User: How can a nanobody grip a helical surface where greasy leucines and aromatic rings lie among positively charged arginines? My target is an RNA polymerase sigma24 factor from Actinomycetes.

Target: MRSDEDQDRRQFSEYFAARQDVVRRTAYLMCGDWHWADDLTQSAFIRLAAGWHRIRDPQAVDAFVRTCLVRAYLSETRRMWRRRERPVAEPPDVAGADDDAEAATRRVVFARALRQVPPRQRVTLVCRFYQGMDVAETAAVLGCSEGTVKSQTARGLATLREILGDAVTVAAPAWATEGSA

Starting nanobody: QVQLVESGGGLVQPGGSLRLSCAASGFDFEYSVMNWVRQPPGKGLEWVSGILALIGLATYADSVEGRFTIIRDNDKKMVYLQMTSLKTEDTAVYYCAKDKNDHLFGPRNLDNLESEGQGTQVTVSS

The predicted pose of the binder on its target:
Amino acid sequence: MRSDEDQDRRQFSEYFAARQDVVRRTAYLMCGDWHWADDLTQSAFIRLAAGWHRIRDPQAVDAFVRTCLVRAYLSETRRMWRRRERPVAEPPDVAGADDDAEAATRRVVFARALRQVPPRQRVTLVCRFYQGMDVAETAAVLGCSEGTVKSQTARGLATLREILGDAVTVAAPAWATEGSA
Amino acid sequence: QVQLVESGGGLVQPGGSLRLSCAASGFDFEYSVMNWVRQPPGKGLEWVSGILALIGLATYADSVEGRFTIIRDNDKKMVYLQMTSLKTEDTAVYYCAKDKNDHLFGPRNLDNLESEGQGTQVTVSS
């Protein structure tokens, strides 16, 4: 094993350890199933590992992982659609896990509301506001026009507003630590 | 171009309250995530709170949750930070900011925030 390959592997392992939980939770917001979210997370990090040596900017690593995750989800939904046209099993149902309802009430409200948002609108909202992708980046990743991203965003926010009612406070998750510098 | 003007700072005793205001212009306010960030004396910027203006969906840093409330007025394109139970640790210059990437749960890189204001000083001391 070469010294450069050892350094790359160590850097990748540190990135994986720091980011896997955030990526897994992002996947859950899109798909609603923790087992599926684990598979999507694995797919995204496998793609990152394969391309690790080509990524020169640390911020480009985060963008690459976000793209890989979304595209893994879209690819799997397309495969499920093809399976439905052929006699195949249905995807598993969404399972909720809420072990501490009072402490997690505000944190889980957003995830539960997203379950009721139509899938394309939901993925668009996750890209735009959870992952912080702009309209152009979202359009490129979703394979649609910027106009479509804008319209799906507007519809998705209108749906969320209807589900959530008046202004709702969502506490930042403990794993989304920012502002320490 | 994005323009953000903060006001409402001042001197207050520990346990006191204060309300900051931010007037926003030059961008699509309703589809934006607006943020409050602060710079304590001799320290770097830290994120305080964010709000998705269209639906009023708010997020907070752990250090201020339960004490601070972010509020928006879409008609006036205003964002407010209602601060209560203030502590000496809350002493800072407070800035209103727009993250060009609109992260709802806080910006990933504070250097990417857009702000043109001078900020507003909050001083909490006996």
């Amino acid at each position: 094993m070469r010294s450069d390959e050892d350094q790359d592997r160590r850097q990748f392992s540190e990135y994986f350890a720091a980011r896997q939980d955030v990526v897994r939770r992002t996947a859950y917001l899109m798909c609603g199933d923790w087992h599926w979210a684990d598979d999507l997370t694995q797919s995204a990090f496998i793609r990152l590992a394969a391309g690790w040596h080509r990524i020169r900017d640390p911020q480009a690593v985060d963008a690459f992982v976000r793209t890989c995750l979304v595209r893994a989800y879209l690819s799997e939904t397309r495969r499920m659609w093809r399976r439905r046209e052929r006699p195949v099993a249905e995807p598993p149902d969404v399972a909720g896990a809420d072990d501490d309802a009072e402490a997690a009430t505000r944190r889980v409200v957003f995830a539960r509301a997203l379950r009721q948002v139509p899938p394309r609108q939901r993925v668009t909202l996750v890209c735009r506001f959870y992952q912080g992708m702009d309209v152009a980046e979202t359009a490129a990743v979703l394979g649609c026009s910027e106009g479509t991203v804008k319209s799906q965003t507007a519809r998705g926010l209108a749906t969320l507003r209807e589900i959530l009612g008046d202004a709702v406070t969502v506490a930042a998750p403990a794993w989304a630590t920012e502002g320490s510098a | 171009q994005v323009q953000l003007v903060e006001s409402g700072g001042g001197l207050v005793q520990p346990g006191g309250s204060l309300r900051l205001s931010c007037a926003a212009s030059g961008f699509d306010f309703e589809y934006s995530v607006m943020n409050w960030v602060r710079q304590p004396p001799g320290k770097g910027l830290e994120w305080v709170s964010g709000i998705l203006a269209l639906i009023g969906l708010a997020t907070y840093a752990d250090s201020v949750e339960g004490r601070f409330t972010i509020i928006r007025d879409n008609d006036k394109k205003m964002v407010y930070l209602q601060m209560t139970s203030l502590k000496t640790e809350d002493t800072a210059v407070y800035y209103c900011a727009k993250d060009k990437n609109d992260h709802l749960f806080g910006p990933r890189n504070l250097d990417n925030l857009e702000s043109e204001g001078q900020g507003t000083q909050v001083t909490v001391s006996s």

Reply: It has to cover nonpolar side chains while accommodating the charges beside them. All structures and binding outcomes here are computed, and none is measured. Numbering runs sequentially along each chain, without an antibody scheme. Every substitution is in the binder, and "the parent" is the best design so far.

User: Do valine in place of Ala53, asparagine in place of Asp102 and serine in place of His103 together weaken or strengthen the association?

Reply: They are predicted to weaken it, so the parent stays. In the parent, Asp102 forms a salt bridge with target Arg128, His103 hydrogen-bonds to the backbone of target Gln131, and Ala53 has no steady partner. Losing those polar links may matter, but the variant has no reliable pose, and no single substitution can be blamed.

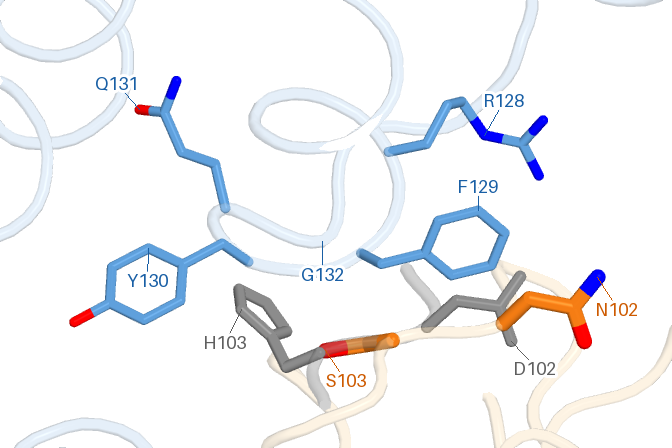
Serine in place of His103 and asparagine in place of Asp102 near target Arg128, Phe129 and Gln131, with old side chains gray, new ones orange and target residues blue. Here and below, any dashes link polar atoms that lie close in one sampled model; the discussion ignores those that don't recur across predictions.

User: Can I order valine in place of Leu52 without worrying about losing binding?

Reply: No, predicted binding drops. Leu52 rests against target Phe129. The variant's placement is uncertain, but the shorter valine may not reach that ring as well.

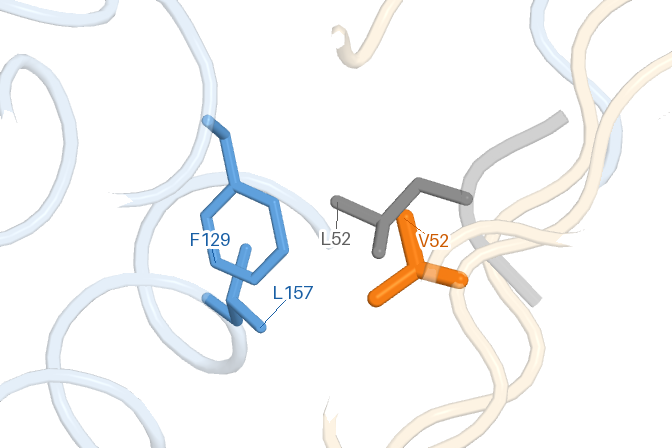
Valine in place of Leu52, with target Phe129 and Leu157.

User: Would the nanobody bind better or worse with threonine in place of Leu57?

Reply: Worse, by prediction. Leu57 lies against target Phe110 and Val170. No dependable pose emerges, though a smaller, more polar side chain plausibly covers this greasy patch poorly.

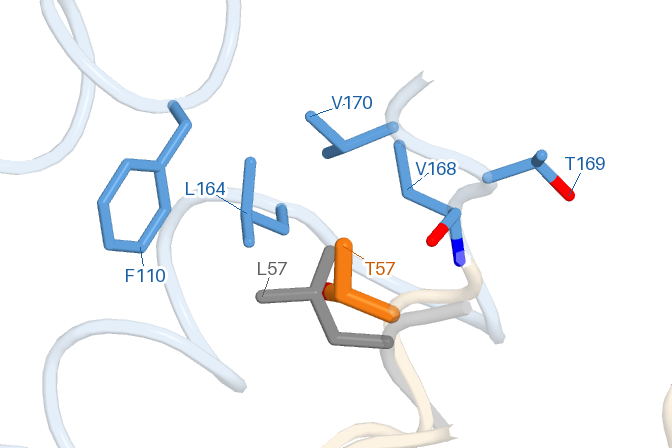
Threonine in place of Leu57, overlaid on the parent's pose, with target Phe110 and Val170.

User: Does valine in place of Pro107 leave affinity intact?

Reply: No, computed affinity drops sharply. Pro107 has no steady target contact and the variant cannot be placed reliably, so contacts do not explain this. Proline's restricted backbone may help shape the binding loop.

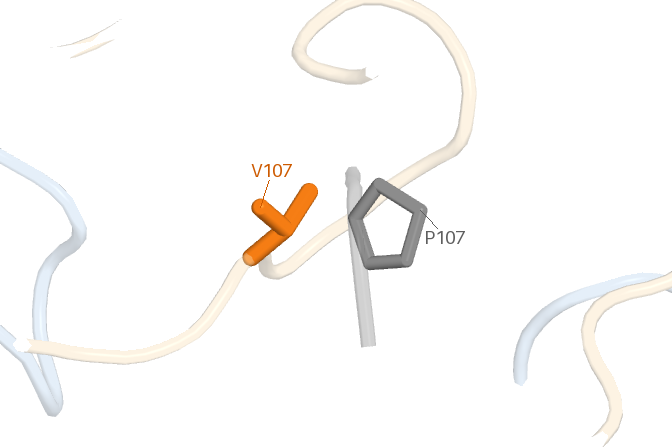
Valine in place of Pro107, overlaid on the parent's pose, with no target residue close enough to draw.

User: State how alanine in place of Leu54 alters the interaction.

Reply: The modelled interaction is enhanced, and this variant becomes the parent. Alanine keeps leucine's contact with target Leu157 and adds a backbone hydrogen bond to target Arg161. The pose shifts: binder Ile55 leaves Leu157, and binder Ala58 loses its backbone bonds to target Val168 and Val170. Replacing leucine may permit a better overall fit.

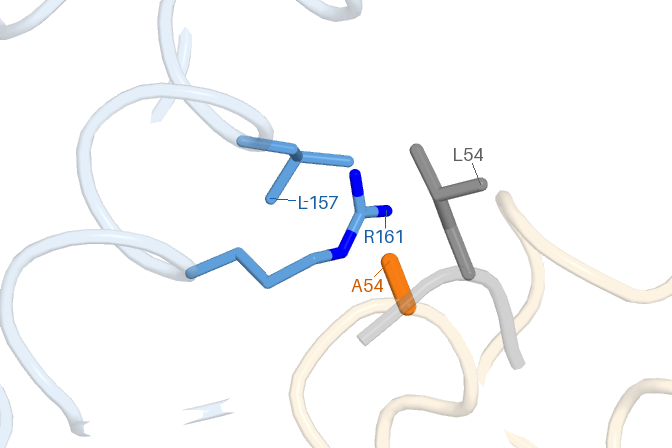
Alanine in place of Leu54, with target Leu157 and Arg161.

User: Do tyrosine in place of Ile55, serine in place of Asn101 and threonine in place of Arg108 strengthen or weaken the complex?

Reply: They weaken it greatly in the prediction. In the parent, Ile55 meets target Leu160 and Arg161, Asn101 touches target Gly132, and Arg108 sits near target Arg66. Tyrosine might crowd the helix, but with combined substitutions and no trustworthy pose, the cause stays open.

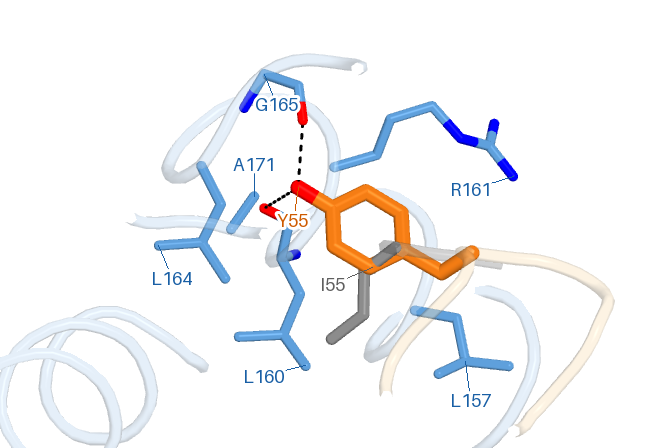
Tyrosine in place of Ile55, with target Leu157, Leu160 and Arg161.

User: Does phenylalanine in place of Leu57 weaken or strengthen the association?

Reply: It is predicted to strengthen it, and is carried forward. Leucine touches only target Phe110 in the parent, whereas phenylalanine also reaches target Arg106 and Val168. Binder Ile55 regains target Leu157 too. The broad ring probably fills this patch more completely.

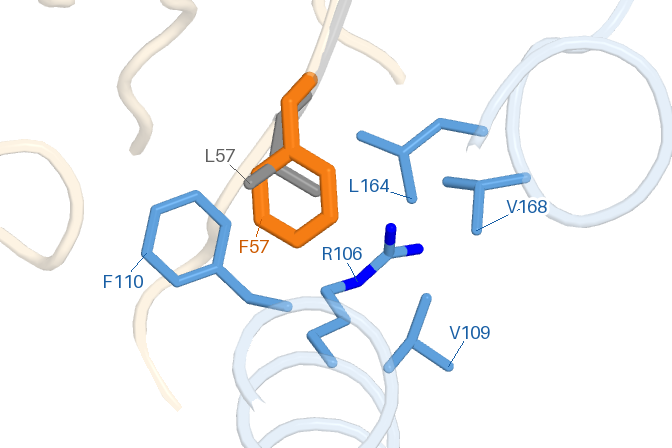
Phenylalanine in place of Leu57, with target Arg106, Phe110 and Val168.

User: Can I order serine in place of Arg108 without losing binding?

Reply: Yes, binding is expected to hold steady, though the parent is retained. Serine removes a positive charge near target Arg66 but gives up a hydrogen bond to the backbone of target Tyr130. Binder Ile55 also gains a backbone bond to target Thr169. These effects may roughly cancel.

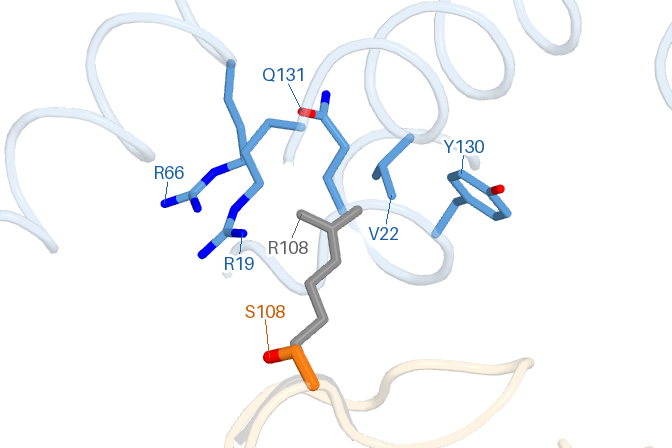
Serine in place of Arg108, with target Arg19, Arg66 and Tyr130.

User: Would binding be better or worse with tyrosine in place of Phe57, glutamate in place of Ala58 and asparagine in place of Arg108?

Reply: Worse, as modelled. Tyr57 and Glu58 both gain hydrogen bonds with target Arg106, but position 57 loses target Val168, position 108 loses its bond to target Tyr130, and binder Phe105 leaves target Phe110. The new bonds may not repay those losses, though no substitution is isolated.

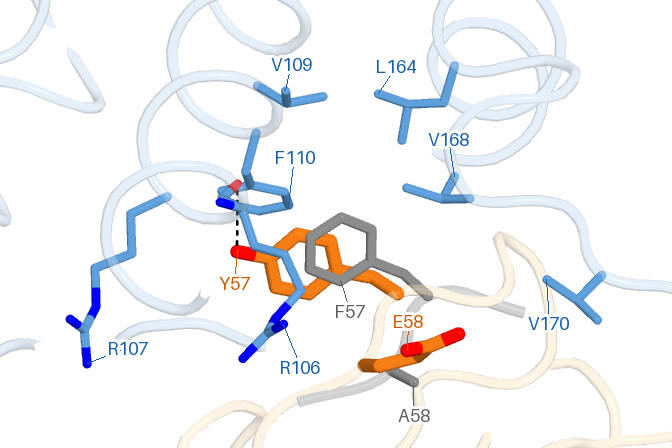
Tyrosine in place of Phe57 and glutamate in place of Ala58, with target Arg106, Phe110 and Val168.

User: Does aspartate in place of Leu52 leave affinity intact?

Reply: No, predicted affinity falls steeply, and no convincing pose remains. Burying a carboxylate where leucine meets target Phe129 would be costly. Together with the valine result, this suggests a need for both nonpolar character and reach.

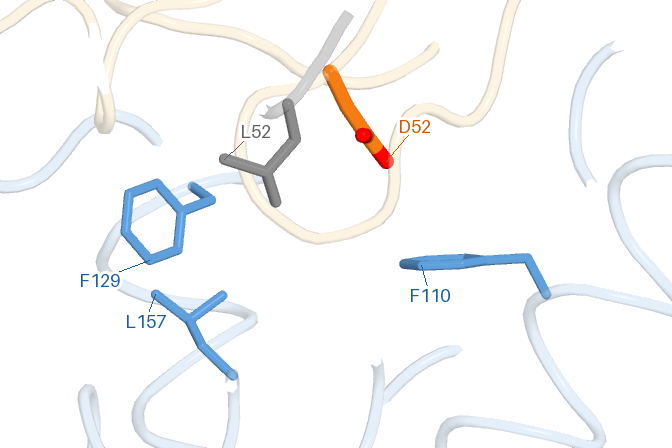
Aspartate in place of Leu52, with target Phe110, Phe129 and Leu157.

User: How do isoleucine in place of Val33, tryptophan in place of Ile55 and serine in place of Asn101 alter the interaction?

Reply: The computed interaction is greatly diminished, with no reliable pose. In the parent, Val33 touches target Phe129, Ile55 nestles among target Leu157, Leu160 and Arg161, and Asn101 bonds to the backbone of target Gly132. Both variants pairing an aromatic residue at 55 with Ser101 fare badly, so crowding, loss of asparagine or both could contribute.

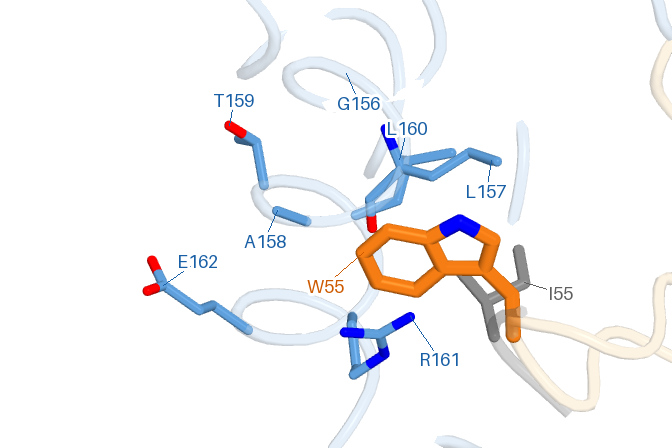
Tryptophan in place of Ile55, overlaid on the parent's pose, with target Leu157, Leu160 and Arg161.

User: Do histidine in place of Ala54, glycine in place of Ala58 and serine in place of Asn109 strengthen or weaken the complex?

Reply: They strengthen the modelled complex, making this the new parent. His54 keeps alanine's contacts with target Leu157 and Arg161, so position 54 apparently need not be small. Gly58 makes a backbone hydrogen bond to target Arg106, which alanine only grazes, while Ser109 gives up a faint contact with target Gln59. Binder Phe57 gains target Val109 and binder Phe105 gains Arg106, although binder Val33 leaves target Phe129. The credit belongs to the set.

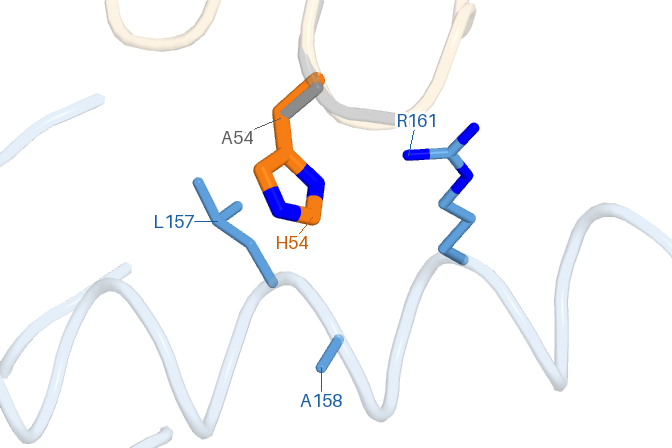
Histidine in place of Ala54, with target Leu157, Ala158 and Arg161.

User: Do aspartate in place of His54, leucine in place of Gly58 and leucine in place of Phe105 weaken or strengthen the association?

Reply: They are predicted to weaken it severely. The parent's Phe105 spans target Arg106, Arg107, Phe110 and Tyr130, while its His54 and Gly58 make backbone bonds to the target. Losing the ring or placing a charge beside target Leu157 could hurt, but the pose is unresolved and the effects cannot be separated.

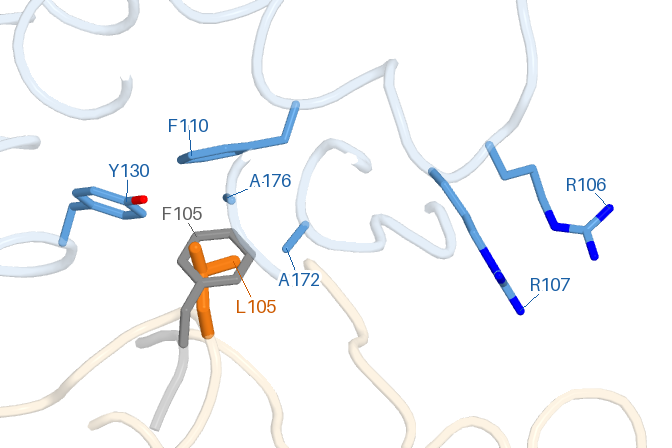
Leucine in place of Phe105, with target Arg106, Arg107, Phe110 and Tyr130.

User: Can I order tyrosine in place of Leu104 without risking binding?

Reply: No, a large drop is predicted. Leu104 sits against target Phe110 and Phe129, and its backbone hydrogen-bonds to that of Phe129. The variant's geometry is uncertain, but a bulky phenol may disturb both the packing and that bond.

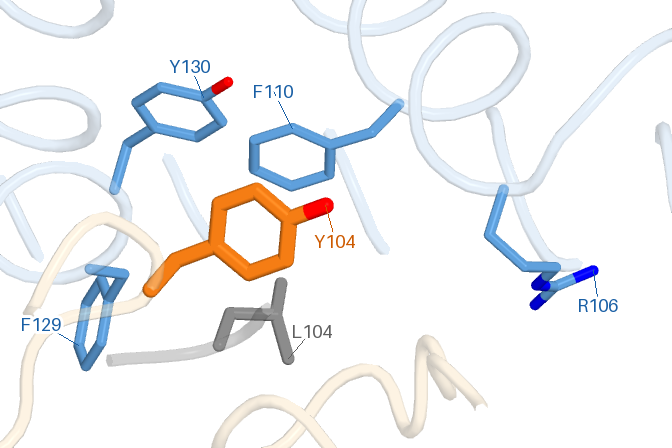
Tyrosine in place of Leu104, overlaid on the parent's pose, with target Phe110 and Phe129.

User: Would the nanobody bind better or worse with methionine in place of Ile55?

Reply: Worse, according to the prediction. Methionine keeps target Leu160 and Arg161 but loses target Leu157. Binder Leu52 picks up Leu157 and binder Val33 regains target Phe129, apparently without compensating. Compact, branched isoleucine may fit this helix better than a flexible chain.

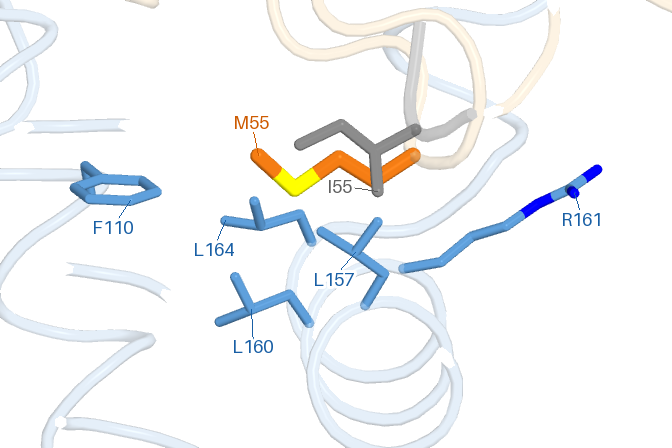
Methionine in place of Ile55, with target Leu157, Leu160 and Arg161.

User: Does glutamate in place of Asp102 leave affinity intact?

Reply: Yes, computed affinity is about the same, and the parent stays. Glutamate still touches target Phe129 but lacks aspartate's salt bridge to target Arg128, suggesting that this bridge is dispensable here.

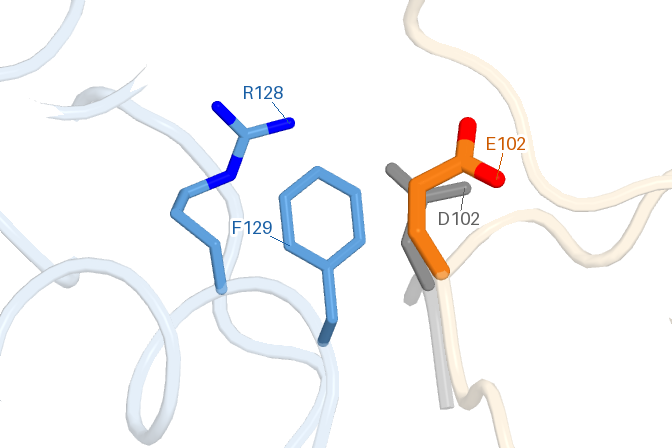
Glutamate in place of Asp102, with target Arg128 and Phe129.

User: Which design is best overall?

Reply: The one with histidine in place of Leu54, phenylalanine in place of Leu57, glycine in place of Ala58 and serine in place of Asn109. It is predicted to bind far better than the start, with a confidently modelled interface.

Its sequence: QVQLVESGGGLVQPGGSLRLSCAASGFDFEYSVMNWVRQPPGKGLEWVSGILAHIGFGTYADSVEGRFTIIRDNDKKMVYLQMTSLKTEDTAVYYCAKDKNDHLFGPRSLDNLESEGQGTQVTVSS

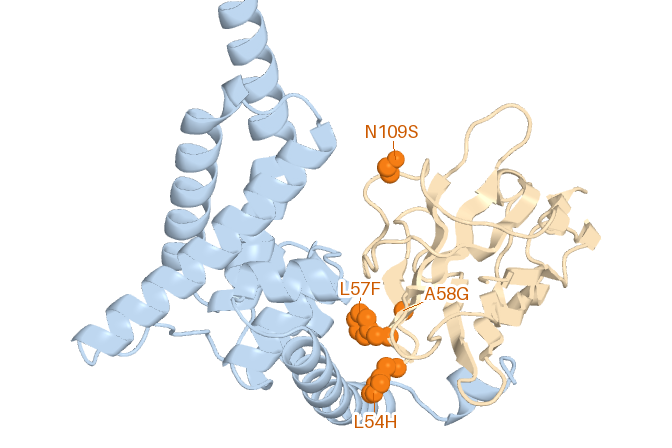
The whole final complex, with the target pale blue, the binder pale orange and side chains that differ from the start as orange spheres.

User: What does this target want from a binder?

Reply: The predictions favor closely fitted nonpolar side chains supported by backbone hydrogen bonds. Binder Leu52 and Leu104 cover target Phe129, binder Phe57 and Phe105 lie against target Arg106 and Phe110, and binder Tyr31, His54 and Ile55 gather around target Leu157. Positions 54, 58, 101 and 104 of the binder make hydrogen bonds involving backbone atoms, and its Pro107 is worth keeping, perhaps for loop shape. Its charged positions look more tolerant, accepting glutamate at 102 or serine at 108.

The predictions disfavor a shorter or charged side chain at 52, threonine at 57, methionine at 55 and tyrosine at 104. Aromatic residues at 55 and leucine at 105 also look risky, although that evidence comes only from combined substitutions.